# Fitting an antibody to a charged patch on a nitroreductase

A surface that mixes acids, bases and greasy side chains is awkward to bind: a partner must cover the nonpolar parts without stranding charges away from water. Here an antibody Fv faces such a site on a nitroreductase from Actinomycetes. All structures and outcomes below are computed predictions, not assay results.

Target sequence: MTNVDTPDGLDGEYAPSPRERIREQVRAYEASAGTEGGTLEDRPVVILTSVGAKSGLVRKNPVMRIVDGDNYIAVASAAGSPTHPSWYANLVAHPLVRIQDGPDVGEYVAREVTGEEKTYFWGVAEQFWPHFPEYRQLARGREIPVFVLEPARAARR

Starting antibody: VH: EVQLVQSGAEVKKPGASVKVSCKASGYTFTSHNMHWVRQAPGQGLEWIGYIFPGNNVTTYARKFQGRVTMTADTSTSTVYMELSSLRSEDTAVYYCARTSIESLTAIAYWGQGTLVTVSS VL: DVQVTQSPSSLSASVGDRVTITCRSSQSADNDYFPIWLSWYLHKPGKAPQLLIYEASNRASGVPDRFSGSGSGTDFTLTISSLQPEDFATYYCQQGSYHGSTFGQGTKVEIK

Structure prediction before any mutation:
Amino acid sequence: MTNVDTPDGLDGEYAPSPRERIREQVRAYEASAGTEGGTLEDRPVVILTSVGAKSGLVRKNPVMRIVDGDNYIAVASAAGSPTHPSWYANLVAHPLVRIQDGPDVGEYVAREVTGEEKTYFWGVAEQFWPHFPEYRQLARGREIPVFVLEPARAARR
Amino acid sequence: EVQLVQSGAEVKKPGASVKVSCKASGYTFTSHNMHWVRQAPGQGLEWIGYIFPGNNVTTYARKFQGRVTMTADTSTSTVYMELSSLRSEDTAVYYCARTSIESLTAIAYWGQGTLVTVSS
Amino acid sequence: DVQVTQSPSSLSASVGDRVTITCRSSQSADNDYFPIWLSWYLHKPGKAPQLLIYEASNRASGVPDRFSGSGSGTDFTLTISSLQPEDFATYYCQQGSYHGSTFGQGTKVEIK
Repeated sequence: MTNVDTPDGLDGEYAPSPRERIREQVRAYEASAGTEGGTLEDRPVVILTSVGAKSGLVRKNPVMRIVDGDNYIAVASAAGSPTHPSWYANLVAHPLVRIQDGPDVGEYVAREVTGEEKTYFWGVAEQFWPHFPEYRQLARGREIPVFVLEPARAARR
Repeated sequence: EVQLVQSGAEVKKPGASVKVSCKASGYTFTSHNMHWVRQAPGQGLEWIGYIFPGNNVTTYARKFQGRVTMTADTSTSTVYMELSSLRSEDTAVYYCARTSIESLTAIAYWGQGTLVTVSS
Repeated sequence: DVQVTQSPSSLSASVGDRVTITCRSSQSADNDYFPIWLSWYLHKPGKAPQLLIYEASNRASGVPDRFSGSGSGTDFTLTISSLQPEDFATYYCQQGSYHGSTFGQGTKVEIK
């Protein structure tokens, strides 16, 4: 659950995003159980809580709500930026994350997918946000990572 | 080299439809958005919509929803824009245009334009 | 739909003048989740529009240094630091999003 650099893990010190709109959306979402700040581009979001790869501080990011059964899918698109979003490194270093989906909060284990499995989950993600393939025209210096977030109990099995 | 070659000028009566073609070359057709923009006489540029030929996702300006259809033919690398229920105010030069590789919405490559005249 | 208004609608200027054109949007282009999809174009009659600035402040390839863009939120500016004879044209700003794109009405820059 916790690693050597974060003794409190997901319950550690929160470092709010330096970007005002992200910080404000997280605050509104958490205060309202998702009834405020619940969308991005008219699509539902969830709050992803992760442990900073270097800092060990708790980070929170709204990401698009993408589901497959009991799993969430996180696409590290950064809107086609040539660099990964900062939370990518967090999920690689500290796979135990928290998802708040409206009133529901749970812990998940992030697993980066590749090959045919990535093709499958990319297809799932496109059903929720059809513009994901368009980002590939801009993200030429990197492949866009995809994580499956499996419920922590199920992932232990 | 990116080239966008459009079909020729059209004259239509009110109530008719027009279908303008845009043949693309010099890049991977399925990997870039293709926009349509028009300019009526004495007016500025007006965005109509775009299509992503890779998955045929389309987005249309609200003003044109219900009247415009964009399609792509990957075998010929050609995008089509069909505008129905034409009115005189639809008289314009219609451009197909491809995005810059630096931005999803910035338009760097333009076709030569197709004049569509709607007159009774 | 997003509305985009340029100011002024036209201006007269001489070669060497500093020219400033503003663009105001009804919705913020700056949301911290996506790039600022605000672009500037130069358009001359009988020619295709030419991209000058993308993402508010980035000069497109081959565009001279005299062109610069700035701004955030709902207010953006194109500046031509020293107007050249070839710069007499109509200028457009464009705000993009996944739900559409809108051009401003244009600013005609004419020789004084």

Numbering is sequential along each chain, not by an antibody scheme. Residues marked heavy or light are the antibody's.

## 1. Heavy G54E and I101E, light P35I

Heavy Gly54 has no steady partner, heavy Ile101 grazes target Gln137 and Leu138, and light Pro35 brushes target Ala79. Is this mutant predicted to bind more strongly than the start, or more weakly?

More strongly, and it becomes the current lead. Heavy Glu54, in CDR-H2, forms a salt bridge with target Arg136, despite nearby Glu126, while the other substitutions stay peripheral. The bridge plausibly helps, but is not tested alone.

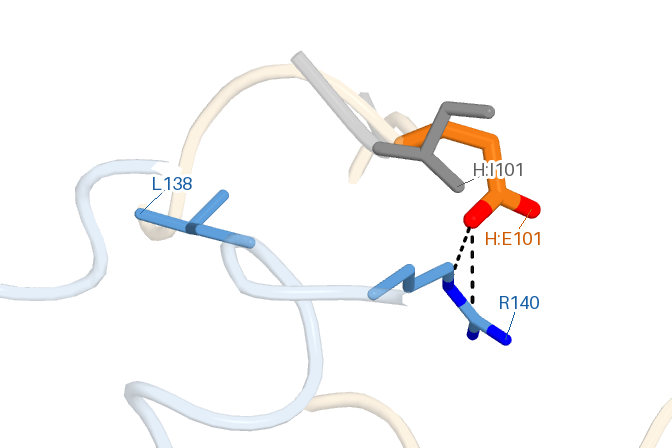
Heavy I101E, with the old side chain gray, the new one orange, and target Leu138 and Arg140 blue. The close-ups each come from a single predicted structure, whose polar contacts are dashed; a bond that most other predictions lack is treated as absent in the text.

## 2. Light Y98L and H99F

In CDR-L3, light Tyr98 rests against target Glu41, Trp129, His131 and Tyr135, hydrogen-bonding to the last. Light His99 skims target Asp42. Would these substitutions be a step backward?

Yes, predicted binding worsens. Light Leu98 loses Glu41 and the hydrogen bond, light Phe99 meets Glu41 and Trp129, and the antibody shifts. The new ring apparently cannot stand in for the old.

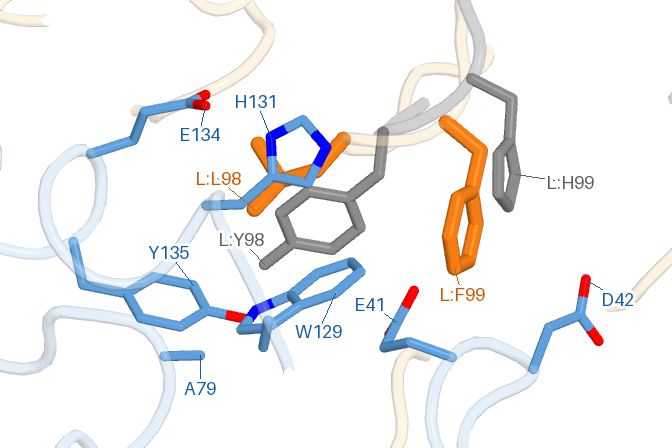
Light Y98L and H99F with target Glu41, Asp42, Trp129, His131 and Tyr135.

## 3. Heavy Y50D

Heavy Tyr50, in CDR-H2, now only grazes target His131 and Glu134. Would a mutant with aspartate here bind better or worse than the current lead?

Far worse, the prediction says. Heavy Asp50 finds no steady partner, and heavy Asn33 loses its hydrogen bond to Glu134. An acid so near that glutamate is probably repelled.

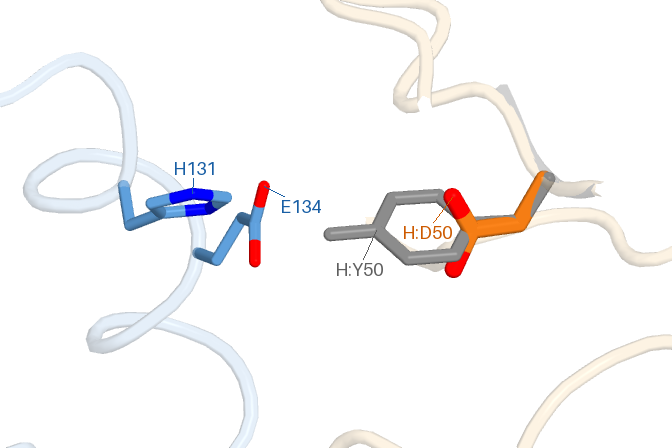
Heavy Y50D with target His131 and Glu134.

## 4. Heavy S31N and H32Q, light N31R

In CDR-H1, heavy Ser31 brushes target Gln137 and heavy His32 leans on it. The backbone of light Asn31 hydrogen-bonds to target Arg21. Should we expect a stronger binder or a weaker one?

A much weaker one, as modelled. The antibody cannot be placed reliably, so no contacts explain the loss or single out a substitution.

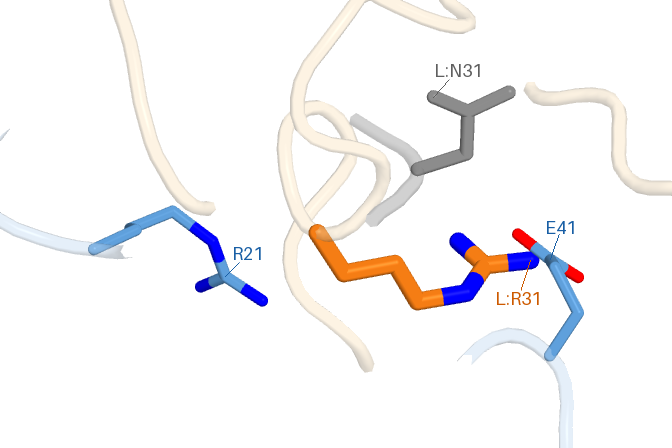
Light N31R with target Arg21 and Glu41.

## 5. Heavy N33S, Y50R and E101N, light Y98F

Heavy Asn33 hydrogen-bonds to target Glu134, and light Tyr98 to target Tyr135. Heavy Tyr50 and Glu101 hardly reach the target. Would changing all four set the binder back?

No, it is a predicted step forward and the new lead. Heavy Arg50 forms a salt bridge with Glu134, while heavy Asn101 stays marginal. Heavy Ser33 and light Phe98 lose those hydrogen bonds, but the backbones of heavy Ser100 and Ser103 now bond to target Gln137. The gains seem to outweigh the losses.

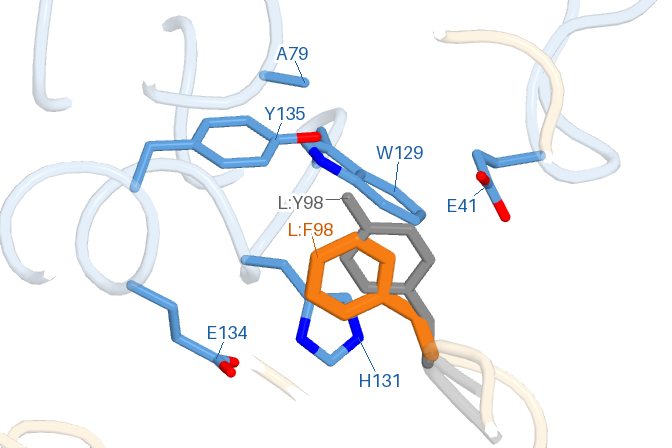
Light Y98F with target Glu41, Trp129, His131 and Tyr135.

## 6. Heavy S33N, light F98Y

Heavy Ser33 has no lasting contact, and light Phe98 lies against target Trp129, His131 and Tyr135. With the original residues back at both positions, is this mutant a stronger binder than the current lead, or a weaker one?

A stronger one, as computed, and both substitutions are carried forward. Heavy Asn33 bonds to target Glu134 again, and light Tyr98 regains target Glu41 and its bond to Tyr135. These polar contacts likely matter, since the gain comes even though heavy Arg50 loses its salt bridge.

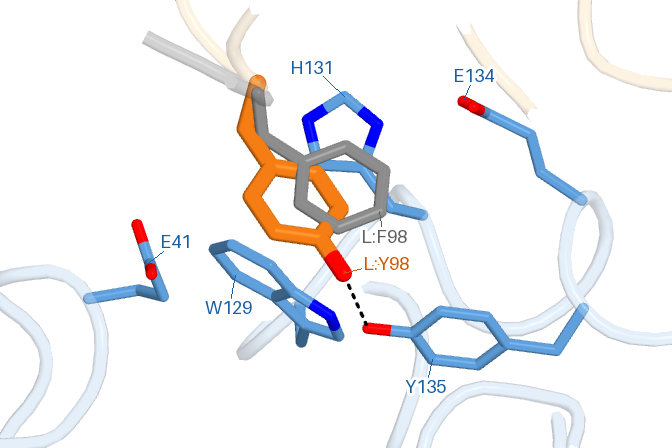
Light F98Y with target Glu41, Trp129, His131 and Tyr135.

## 7. Heavy F52Q and E102R, light N31D and Y33F

Heavy Phe52 covers target Pro133 and Glu134, and heavy Glu102 grazes Leu138. In CDR-L1, light Asn31 bonds to target Arg21, and light Tyr33 sits on Leu40, Glu41 and Ala79. Is the mutant a stronger binder or a weaker one?

It is predicted to be weaker. Heavy Gln52 hydrogen-bonds to Glu134 but leaves Pro133, while light Phe33 keeps its packing and adds target Trp129. Heavy Arg102 lands near target Arg140 and light Asp31 near Glu41, so repulsion may compound the loss of a ring.

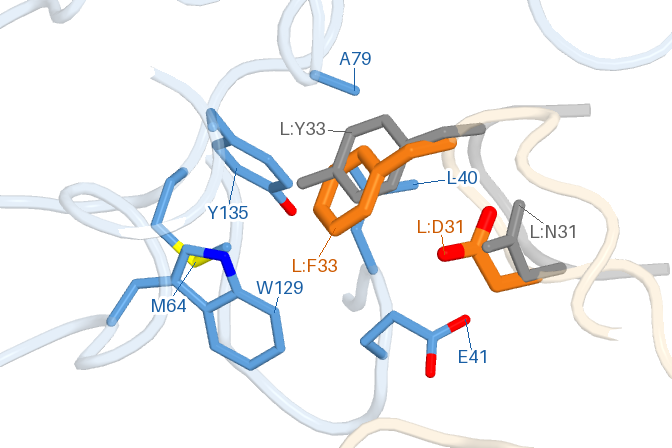
Light Y33F and N31D with target Leu40, Glu41, Ala79 and Trp129.

## 8. Heavy N101E

Heavy Asn101, in CDR-H3, just reaches target Gln137 and Leu138. Would returning to glutamate be a step backward?

No, predicted binding stays about the same, and the current lead keeps asparagine. Glutamate makes the same faint contacts. This suggests that heavy Arg50 is the useful survivor from mutant 5, though without its salt bridge the reason is unclear.

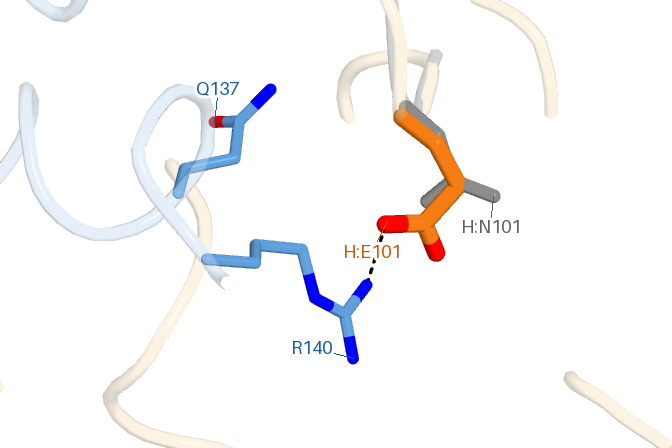
Heavy N101E with target Gln137 and Arg140.

## 9. Light D32Y and Y98A

Light Asp32 hydrogen-bonds to target Arg21 and Glu41, despite sharing the latter's charge, and touches Leu40. Light Tyr98 lies among the target's aromatic residues. Would this mutant bind better or worse?

Worse, according to the prediction. Light Tyr32 trades those bonds for packing against target Ile22, Leu40 and Pro62. Light Ala98 keeps target Trp129 and bonds to His131 through its backbone, but loses Glu41 and Tyr135. Either substitution could be responsible.

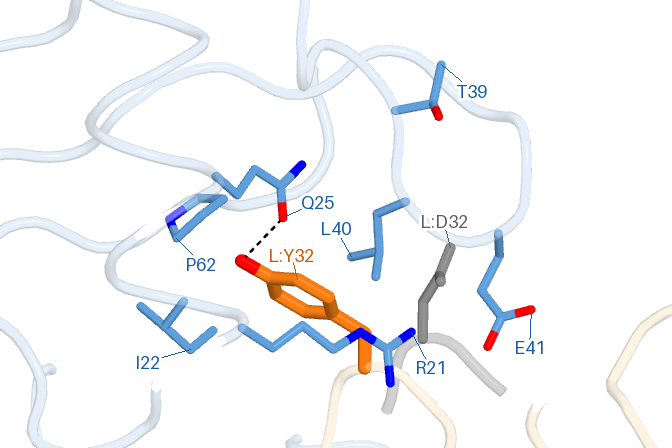
Light D32Y with target Arg21, Ile22, Leu40, Glu41 and Pro62.

## 10. Heavy E54T and N55S, light N31D and Y33L

Heavy Glu54 pairs with target Arg136, and heavy Asn55 bonds to the backbone of Pro130. Light Asn31 bonds to target Arg21, while light Tyr33 covers Leu40, Glu41 and Ala79. Which describes this mutant, stronger or weaker?

Far weaker, as computed. Heavy Thr54 and Ser55 both lose hold of the target, perhaps being too short. Light Leu33 gives up Ala79, and light Asp31 again brings an acid near Glu41. The blame cannot be apportioned.

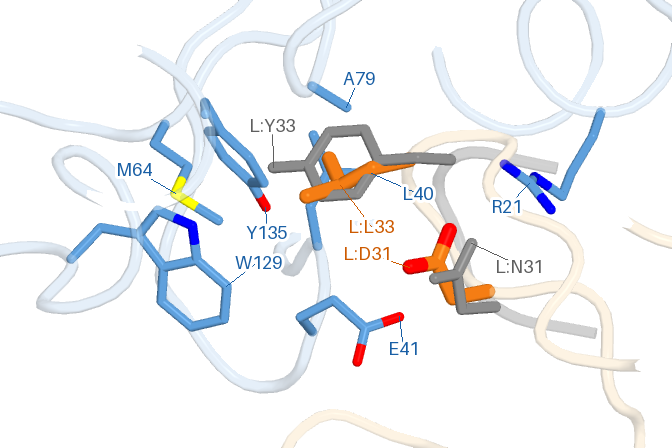
Light Y33L and N31D with target Arg21, Leu40, Glu41 and Ala79.

## 11. Heavy T99R, light F34G

Heavy Thr99 hydrogen-bonds to target Gln137, and light Phe34 lies across target Arg19, Arg21 and Ile22. Would these substitutions lose ground?

Yes, predicted binding falls sharply. Heavy Arg99 merely rests against Gln137, and the backbone bonds from heavy Ser100 and Ser103 disappear. Light Gly34 scarcely reaches Arg21. Both the broken polar network and the missing ring may contribute.

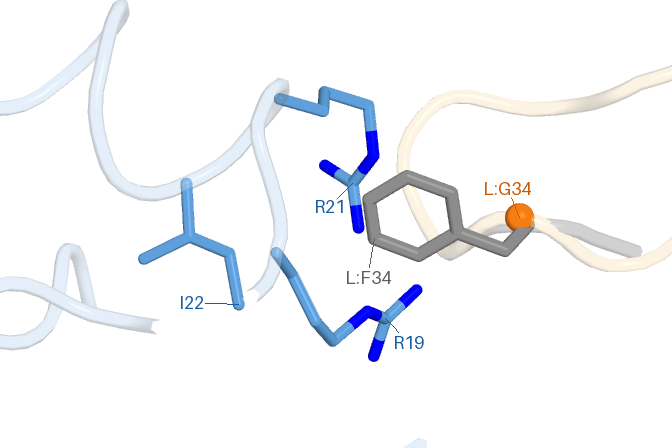
Light F34G with target Arg19, Arg21 and Ile22.

## 12. Light Y98I

Light Tyr98 contacts target Glu41, Trp129 and His131 and hydrogen-bonds to Tyr135. With nothing else changed, would isoleucine bind better or worse?

Worse than the current lead, in the model. Light Ile98 keeps the other neighbours but loses Tyr135 entirely, and CDR-L1 contacts rearrange. A branched hydrocarbon probably lacks both the reach and the hydroxyl that suit this spot.

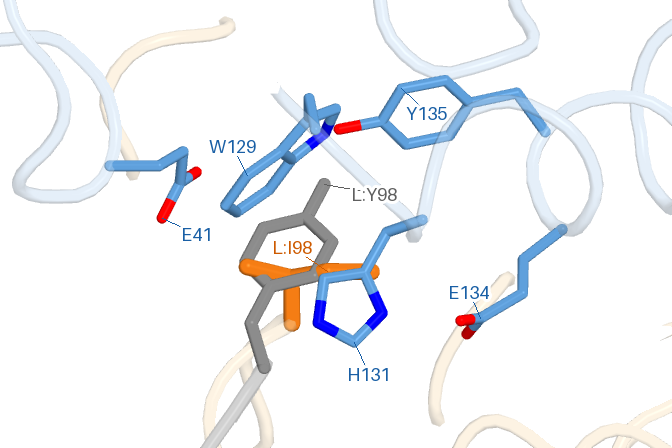
Light Y98I with target Glu41, Trp129, His131 and Tyr135.

## 13. Heavy V57P, N101G and S103A

Heavy Val57 touches target Pro130, heavy Asn101 skims Gln137 and Leu138, and the backbone of heavy Ser103 bonds to Gln137. Does this mutant come out stronger or weaker?

Its predicted binding is much weaker. No dependable arrangement emerges, so contacts offer no explanation. Proline restricts a backbone and glycine loosens it, making altered loop shape one possibility.

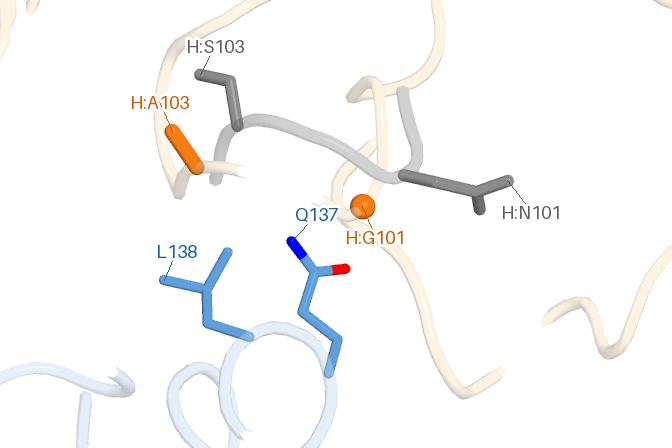
Heavy N101G and S103A with target Gln137 and Leu138.

## 14. Heavy F52L

The ring of heavy Phe52 lies on a target helix at Pro133 and Glu134. Would leucine, also hydrophobic, be a step backward?

Yes, a large one in predicted binding. Heavy Leu52 holds Glu134 but loses Pro133, although heavy Glu54 now touches it. Aromatic faces stack well on proline, which may explain why neither leucine nor the earlier glutamine keeps this contact.

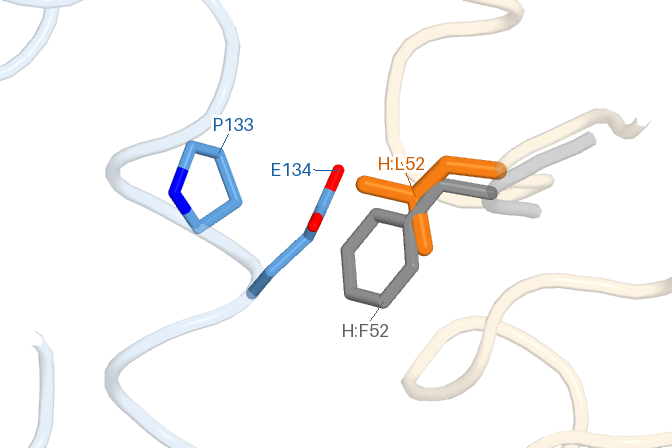
Heavy F52L with target Pro133 and Glu134.

## 15. Light D30E

Light Asp30, in CDR-L1, has no steady target contact in the current lead. Would a longer acid bind better or worse?

Better, the prediction says, and it is kept. Light Glu30 has no steady partner either, and light Asn31 loses its backbone bond to target Arg21. The contacts do not explain this gain.

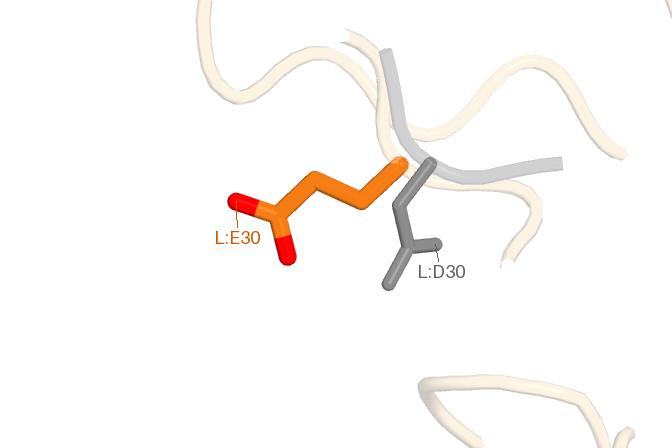
Light D30E, with no target residue near enough to draw.

## What the target asks of a binder

Mutant 15 is the best overall and is predicted to bind far better than the start. It carries heavy Y50R, G54E and I101N with light D30E and P35I.

Final antibody: VH: EVQLVQSGAEVKKPGASVKVSCKASGYTFTSHNMHWVRQAPGQGLEWIGRIFPENNVTTYARKFQGRVTMTADTSTSTVYMELSSLRSEDTAVYYCARTSNESLTAIAYWGQGTLVTVSS VL: DVQVTQSPSSLSASVGDRVTITCRSSQSAENDYFIIWLSWYLHKPGKAPQLLIYEASNRASGVPDRFSGSGSGTDFTLTISSLQPEDFATYYCQQGSYHGSTFGQGTKVEIK

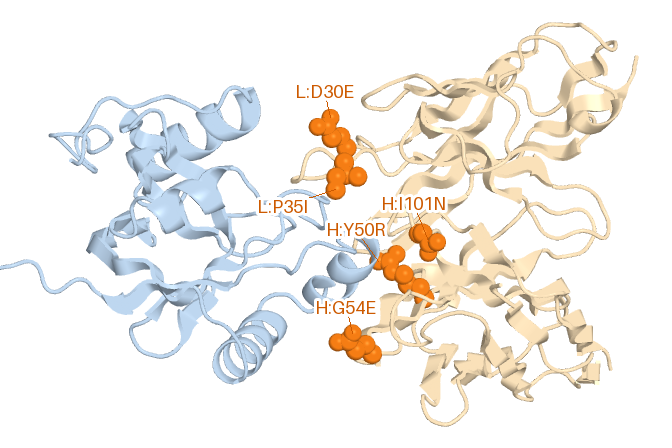
The final complex, with the target pale blue, the antibody pale orange and side chains that differ from the start as orange spheres.

The predictions favor aromatic rings at heavy 52, over target Pro133, and at light 98, where tyrosine also bonds to target Tyr135. Light Tyr33 over target Leu40 and light Phe34 over Ile22 look worth keeping too, though they change only alongside other residues.

Around these rings, the models favor matched polar groups: heavy Asn33 for target Glu134, heavy Glu54 for Arg136, heavy Asn55 for the Pro130 backbone, heavy Thr99 and the CDR-H3 backbone for Gln137, and light Asp32 for Arg21 and Glu41. They also appear to prefer arginine at heavy 50 and, for no visible reason, glutamate at light 30. Heavy 101 accepts asparagine or glutamate.

The predictions argue against an acid at heavy 50 and against aliphatic replacements for the central rings. Less certainly, they disfavor new like charges beside target Glu41 or Arg140, and proline or glycine substitutions that could reshape the heavy-chain loops.